Researcher: The target is a cupin domain-containing protein from Gammaproteobacteria, possibly just one domain of it: MKYSSELFLKGSEQERVKVDEGMFRQNLGFNDKLMLCRVNFETGSIGYTHAHPHSQVAYVESGAFDFTIGSETKRLVAGDCAYIPPNEQHGAVCIEAGVLLDIFSPVREDFLEDEDS

The starting design is a 66-residue minibinder: MSDEAYEAFRATADILKENFPSEEAKRLFARYMDQVLANEPEYRNDPELRRAFRRTREEGLEEIRQ

The predicted pose of the binder on its target:
Amino acid sequence: MKYSSELFLKGSEQERVKVDEGMFRQNLGFNDKLMLCRVNFETGSIGYTHAHPHSQVAYVESGAFDFTIGSETKRLVAGDCAYIPPNEQHGAVCIEAGVLLDIFSPVREDFLEDEDS
Amino acid sequence: MSDEAYEAFRATADILKENFPSEEAKRLFARYMDQVLANEPEYRNDPELRRAFRRTREEGLEEIRQ
């Protein structure tokens, strides 16, 4: 096991990392096999359109988001989720400020070793 | 540029056009495309991809303007 979080994490104590204008990420529970992130979005901010080998579920805690996965776009609101298969192009536009809970398997190593290069 | 990437860029422009005033949508789209360019160096480094990316950016801005 190369990566592991603490067993108990208080969300209010986790570092907020700016990932783009209007977007802040907190790394929460994880090990090599899975990772939970909480991402705050301001209205109009855009989750960078991108593909990765990780399986992902994005759960809308609050707000409204238009997710595009491949060629399909859907509006998701609190309680809704998107499943993003490995290597599928996807992005999200924040329509109303809110929060996504992003679950990855395996861990996003780049979020734990993310140094500007 | 792959068809998937092109469609993602155009879908983003469509979403912004439909949900925000024209000037705000244009600023948001330009910011988004600039962030893509910053994170995907092939769009700067490959002449054919660079031309396709710039064309796609202008098409999205024009769509939003209309």

How does it sit?

Modeller: Two helices lie against the target's strands and loops. On the first, Ala8 touches target Thr49, Ile15 rests on target Asp66, Thr73 and Val93, and Asn19 hydrogen-bonds to target Arg75. The second runs from target Gly44 past Ile46 to Tyr48, with the binder's Arg31 beside target Glu21. All structures and binding effects here are computed, and would need confirming by experiment.

Researcher: Is binding lost when the first round changes the binder's Glu7 to Val and Leu28 to Gln?

Modeller: Yes, predicted binding declines sharply. Val7 leans more on target Ser71, Gln28 still meets target Gly44, and Arg31 gains a salt bridge to target Asp20. The contacts don't explain the loss, though a polar amide may suit the glycine surface poorly.

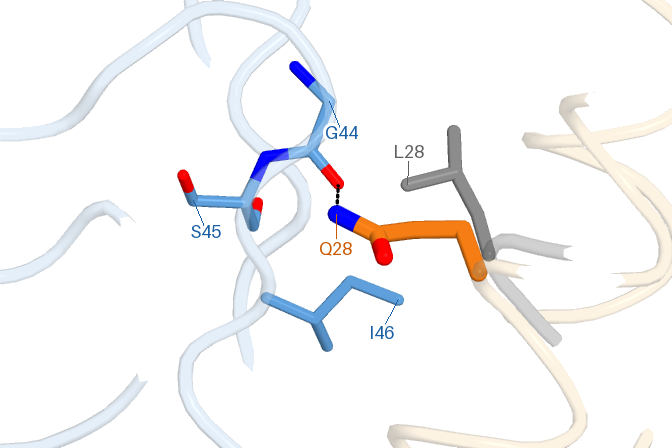
Leu28 to Gln near target Gly44 and Ile46, with the old side chain gray, the new one orange and target residues blue. Throughout, dashed lines are the polar contacts of just the one model drawn; the text follows the consensus of the predictions, so the two can differ.

Researcher: Is Glu4 to Thr with Thr12 to Tyr an upgrade?

Modeller: No, a predicted downgrade. Thr4 settles against target Gln89. Where Thr12 only grazes the surface, tyrosine covers target Ile46 and Val93 and hydrogen-bonds to Thr49. But the binder's Ile15 loses target Thr73 and Leu16 loses target Ile46, so the ring may prop its neighbours away.

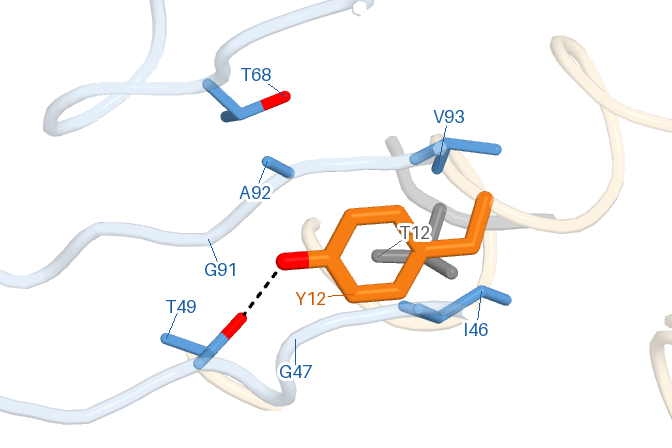
Thr12 to Tyr among target Ile46, Thr49 and Val93.

Researcher: Tell me plainly whether Arg31 to Glu with Glu40 to Tyr helps or harms binding.

Modeller: It harms predicted binding badly, leaving no reliable placement. Glu31 would bring negative charge toward target Glu21, and Tyr40 replaces a hydrogen-bond partner of target Tyr48. Either could matter.

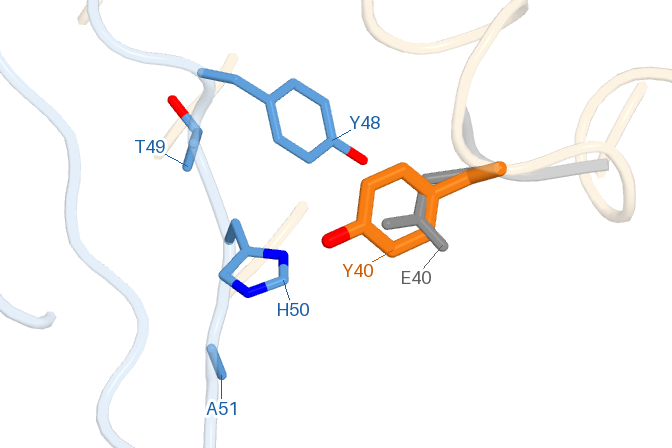
Glu40 to Tyr near target Tyr48 and His50, laid onto the earlier design's pose.

Researcher: Is binding lost with Ile15 to Phe and Tyr32 to Phe?

Modeller: Yes, it is predicted to fall steeply, and the pose becomes uncertain. A ring may be too bulky for Ile15's seat by target Val93, although removing Tyr32's hydroxyl near target Ile46 could contribute.

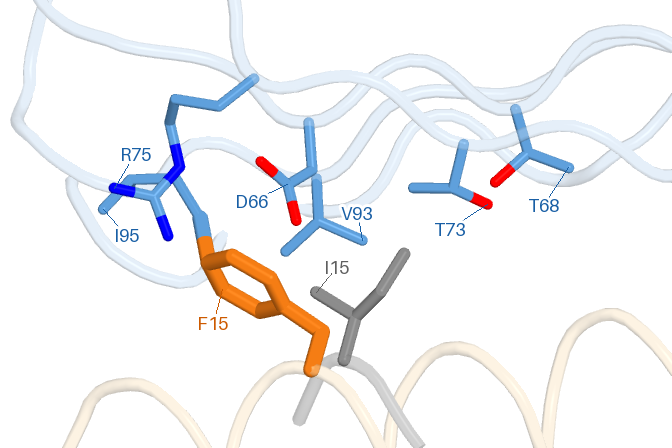
Ile15 to Phe by target Asp66, Thr73 and Val93.

Researcher: Is Ala8 to Glu with Ile15 to Lys an upgrade?

Modeller: No, a large computed downgrade, with no dependable pose. Charges replace nonpolar contacts at target Thr49 and Val93, and burying them is probably costly.

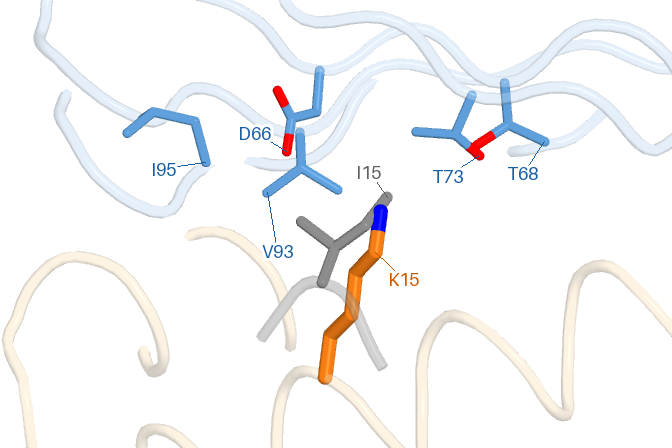
Ile15 to Lys by target Asp66 and Val93, overlaid on the earlier design's pose.

Researcher: Do Ala8 to Leu and Ile15 to Leu help or harm?

Modeller: They harm predicted binding. Leu8 trades target Thr49 for Tyr48, Thr68, Gln89 and His90, while Leu15 loses target Val93. That lost hydrophobic contact may outweigh the wider reach. The starting design is still the parent sequence.

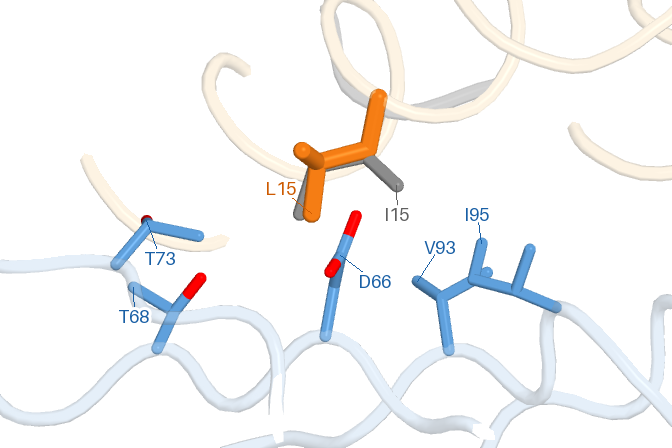
Ile15 to Leu near target Asp66, Thr73 and Val93.

Researcher: Is binding lost with Arg31 to Ala and Glu40 to Val?

Modeller: Yes, modelled binding drops heavily and the binder shifts. Neither new side chain keeps a lasting contact, so the links to target Glu21 and Tyr48 vanish together.

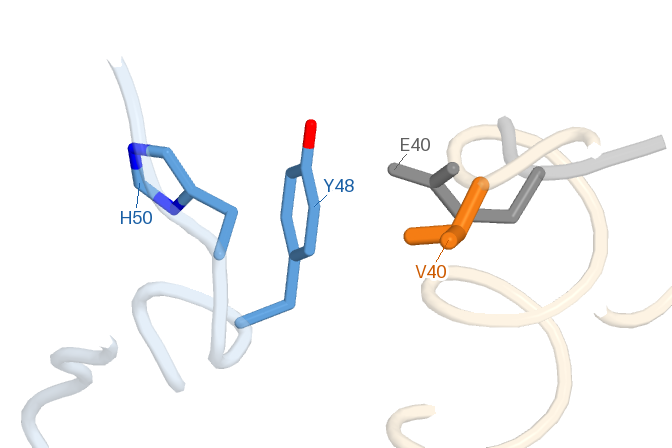
Glu40 to Val near target Tyr48 and His50.

Researcher: Is Ala8 to Val with Glu40 to Asn an upgrade?

Modeller: Yes, a predicted upgrade, and it becomes the parent sequence. Val8 exchanges target Thr49 for Tyr48, Gln89 and His90, plausibly filling space alanine leaves open. Asn40 only brushes target Tyr48 and His50, so Glu40's hydrogen bond looks dispensable.

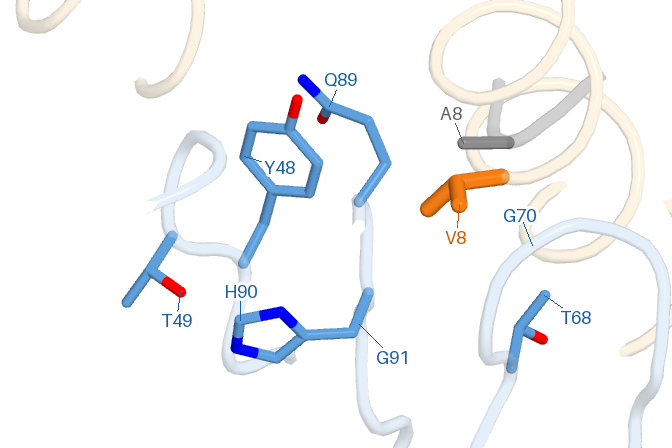
Ala8 to Val among target Tyr48, Gln89 and His90.

Researcher: Tell me plainly whether Leu28 to Ile with Arg31 to Met helps or harms.

Modeller: It harms predicted binding severely. Ile28 moves from target Gly44 to Ile46, and Met31 nearly loses target Glu21, though Gln35 gains a hydrogen bond to target Asp20. Removing positive charge beside those acids is a plausible cause.

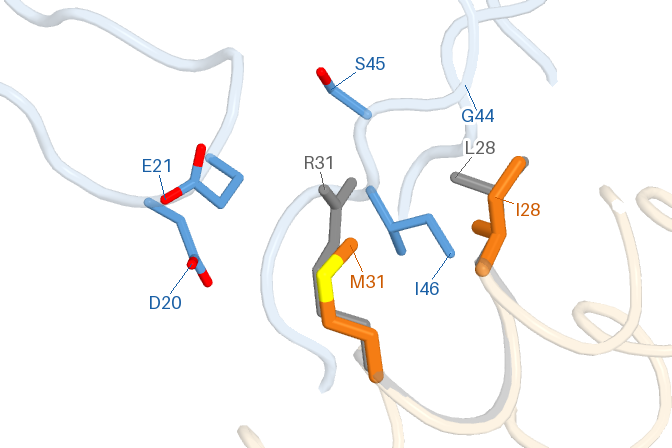
Leu28 to Ile and Arg31 to Met near target Asp20, Glu21, Gly44 and Ile46.

Researcher: Is binding lost with Glu7 to Asp and Leu28 to Ile?

Modeller: No, predicted binding is preserved, and the parent sequence stays. Asp7 keeps target Ser71, while Ile28 keeps target Gly44 and adds Ile46. With isoleucine tolerated here, suspicion for the previous round falls on losing Arg31.

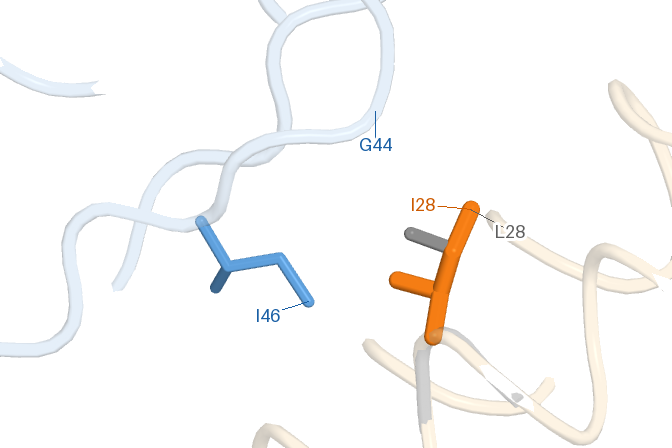
Leu28 to Ile by target Gly44 and Ile46.

Researcher: Is Leu28 to Met with Tyr32 to Ser an upgrade?

Modeller: Yes, a computed upgrade, and both carry forward. Met28 stays on target Gly44, and Ser32 keeps target Ile46 while releasing Tyr48. Elsewhere, Val8 gains target Gly70 and Phe20 gains target Ile95. Removing the ring may let the helices settle, but neither mutation is isolated.

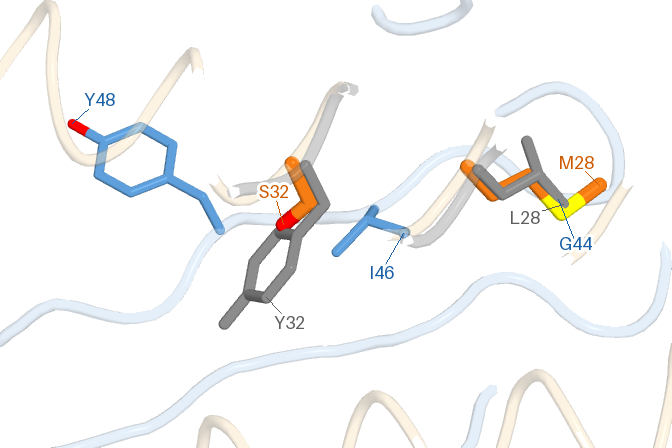
Tyr32 to Ser and Leu28 to Met near target Gly44, Ile46 and Tyr48.

Researcher: Do Leu16 to Val and Val36 to Thr help or harm?

Modeller: They help predicted binding and join the parent sequence. Position 16 switches from target Ile46 to Val93, while Met28 picks up Ile46 and Glu7 meets target Ser71. Thr36 swaps packing against target Tyr48 for a hydrogen bond to the Thr49 backbone. Threonine has roughly valine's shape plus a hydroxyl, which may suit this loop.

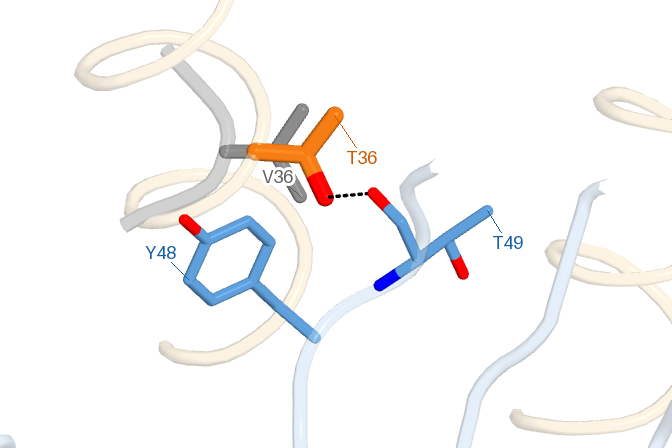
Val36 to Thr beside target Tyr48 and Thr49.

Researcher: Is binding lost with Val8 to Ser and Ser32 to Val?

Modeller: Yes, predicted binding declines greatly. Ser8 hydrogen-bonds to target Thr49 but abandons Thr68, Gly70, Gln89 and His90. Val32 adds target Tyr48, yet Val16's packing and Thr36's backbone bond disappear. Shrinking one position while enlarging the other may unseat the helices.

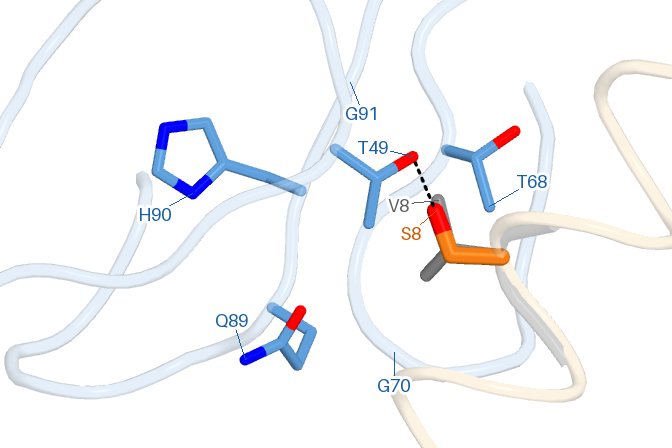
Val8 to Ser among target Thr49, Thr68, Gln89 and His90.

Researcher: Is Asn19 to Leu with Phe20 to Thr an upgrade?

Modeller: No, a major predicted downgrade, without a trustworthy pose. Leucine cannot make Asn19's hydrogen bond to target Arg75, and threonine is probably too small to replace the ring across target Thr43, Gly44 and Ile95.

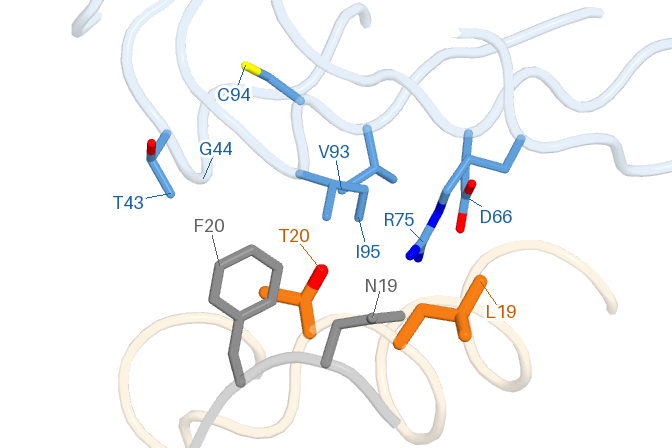
Asn19 to Leu and Phe20 to Thr near target Gly44, Arg75 and Ile95, laid onto the earlier design's pose.

Researcher: Plainly, do Phe9 to Gln and Ala11 to Gln help or harm?

Modeller: They harm modelled binding. Position 9 still touches target Thr49, and position 11 keeps target Thr68 while adding hydrogen bonds to Thr73 and the Ser71 backbone. Those gains don't account for the decline; losing Phe9's hydrophobic bulk might.

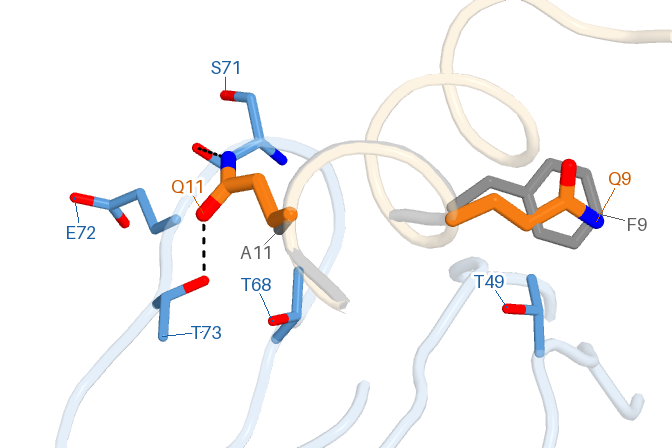
Ala11 to Gln and Phe9 to Gln near target Thr49, Thr68, Ser71 and Thr73.

Researcher: Is binding lost with Glu4 to Arg and Ile15 to Val?

Modeller: No, predicted binding holds about level, so the parent sequence stays. Arg4 turns a like-charge encounter with target Glu88 into a salt bridge and hydrogen-bonds to target Ser71. Asn39 also bonds to target Tyr48. Val15 loses target Thr73 but, unlike leucine, keeps Val93. Gains and losses may cancel.

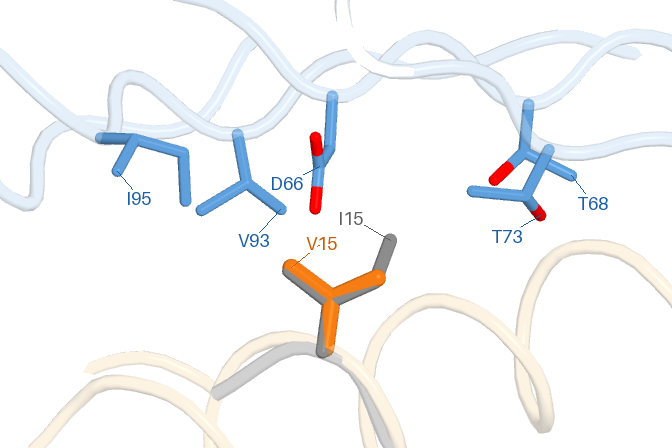
Ile15 to Val by target Asp66, Thr73 and Val93.

Researcher: Is Glu4 to Gln with Met28 to Leu an upgrade?

Modeller: No, more of a predicted sidegrade, and it isn't kept. Gln4 sheds the negative charge and hydrogen-bonds to target Glu88 and the Gln89 backbone. Perhaps offsetting that, Leu28 loses target Ile46, Val16 loses target Val93, and Phe20 loses target Ile95.

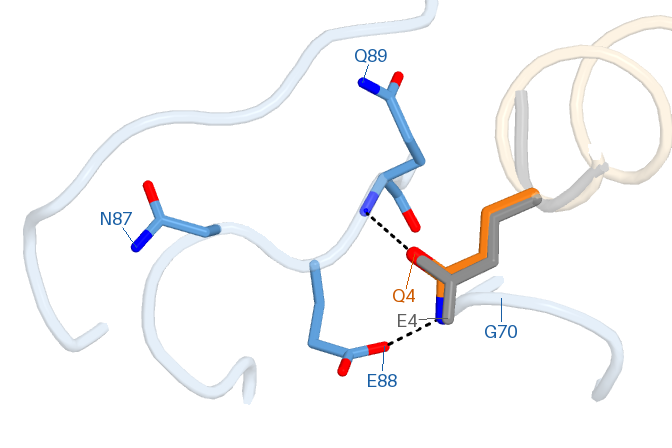
Glu4 to Gln near target Glu88 and Gln89.

Researcher: Tell me plainly whether Thr12 to Tyr with Asn39 to Ser helps or harms.

Modeller: It harms predicted binding greatly. Tyr12 spreads from target Ile46 to Tyr48, Gly91 and Val93 and bonds to the Gly47 backbone, while Ser39 lets go of target Tyr48. Despite new contacts from the binder's Gln35 and Thr36, Glu4 loses target Gly70 and Glu7 loses target Ser71. Again, the ring may displace the first helix.

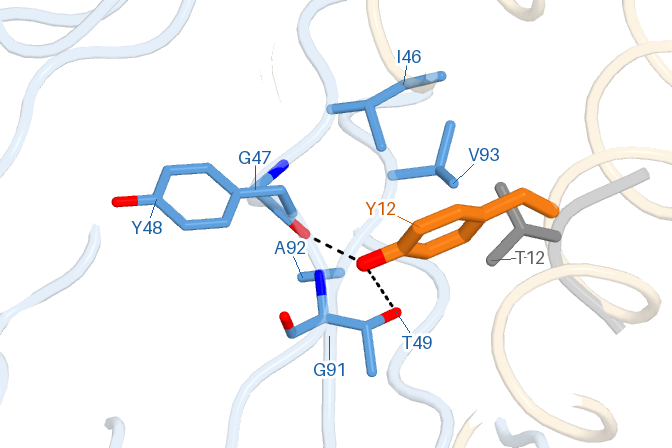
Thr12 to Tyr among target Ile46, Gly47, Tyr48 and Val93.

Researcher: Which design comes out best overall?

Modeller: The one carrying Ala8 to Val, Leu16 to Val, Leu28 to Met, Tyr32 to Ser, Val36 to Thr and Glu40 to Asn: MSDEAYEVFRATADIVKENFPSEEAKRMFARSMDQTLANNPEYRNDPELRRAFRRTREEGLEEIRQ

Its interface is modelled with confidence, and it is predicted to bind far better than the start.

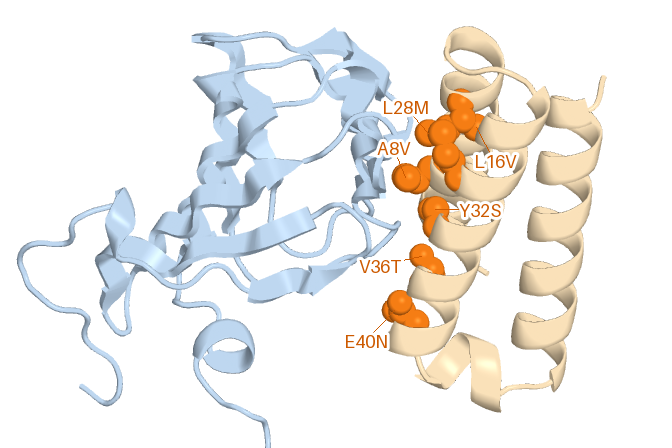
The final complex, target pale blue and binder pale orange, with side chains that differ from the start as orange spheres.

Researcher: So what does this target want from a binder?

Modeller: Every mutation comes paired, so single preferences are inferences. The predictions favor compact, branched hydrophobic residues on the first helix: valine at 8 against target Thr49, Gln89 and His90, and isoleucine or valine at 15 with valine at 16 over target Val93. They favor keeping Asn19 by target Arg75, Phe20 over target Ile95, and Arg31, which ends up salt-bridged to target Asp20 and Glu21. The second helix suits a nonpolar residue at 28 over target Gly44, a small serine at 32, and threonine at 36 for the target's Thr49 backbone.

They disfavor tyrosine at 12, a ring or charge at 15, a polar residue at 8, and replacing Arg31. Extra hydrogen bonds bring no predicted gain in the variants that also give up hydrophobic packing.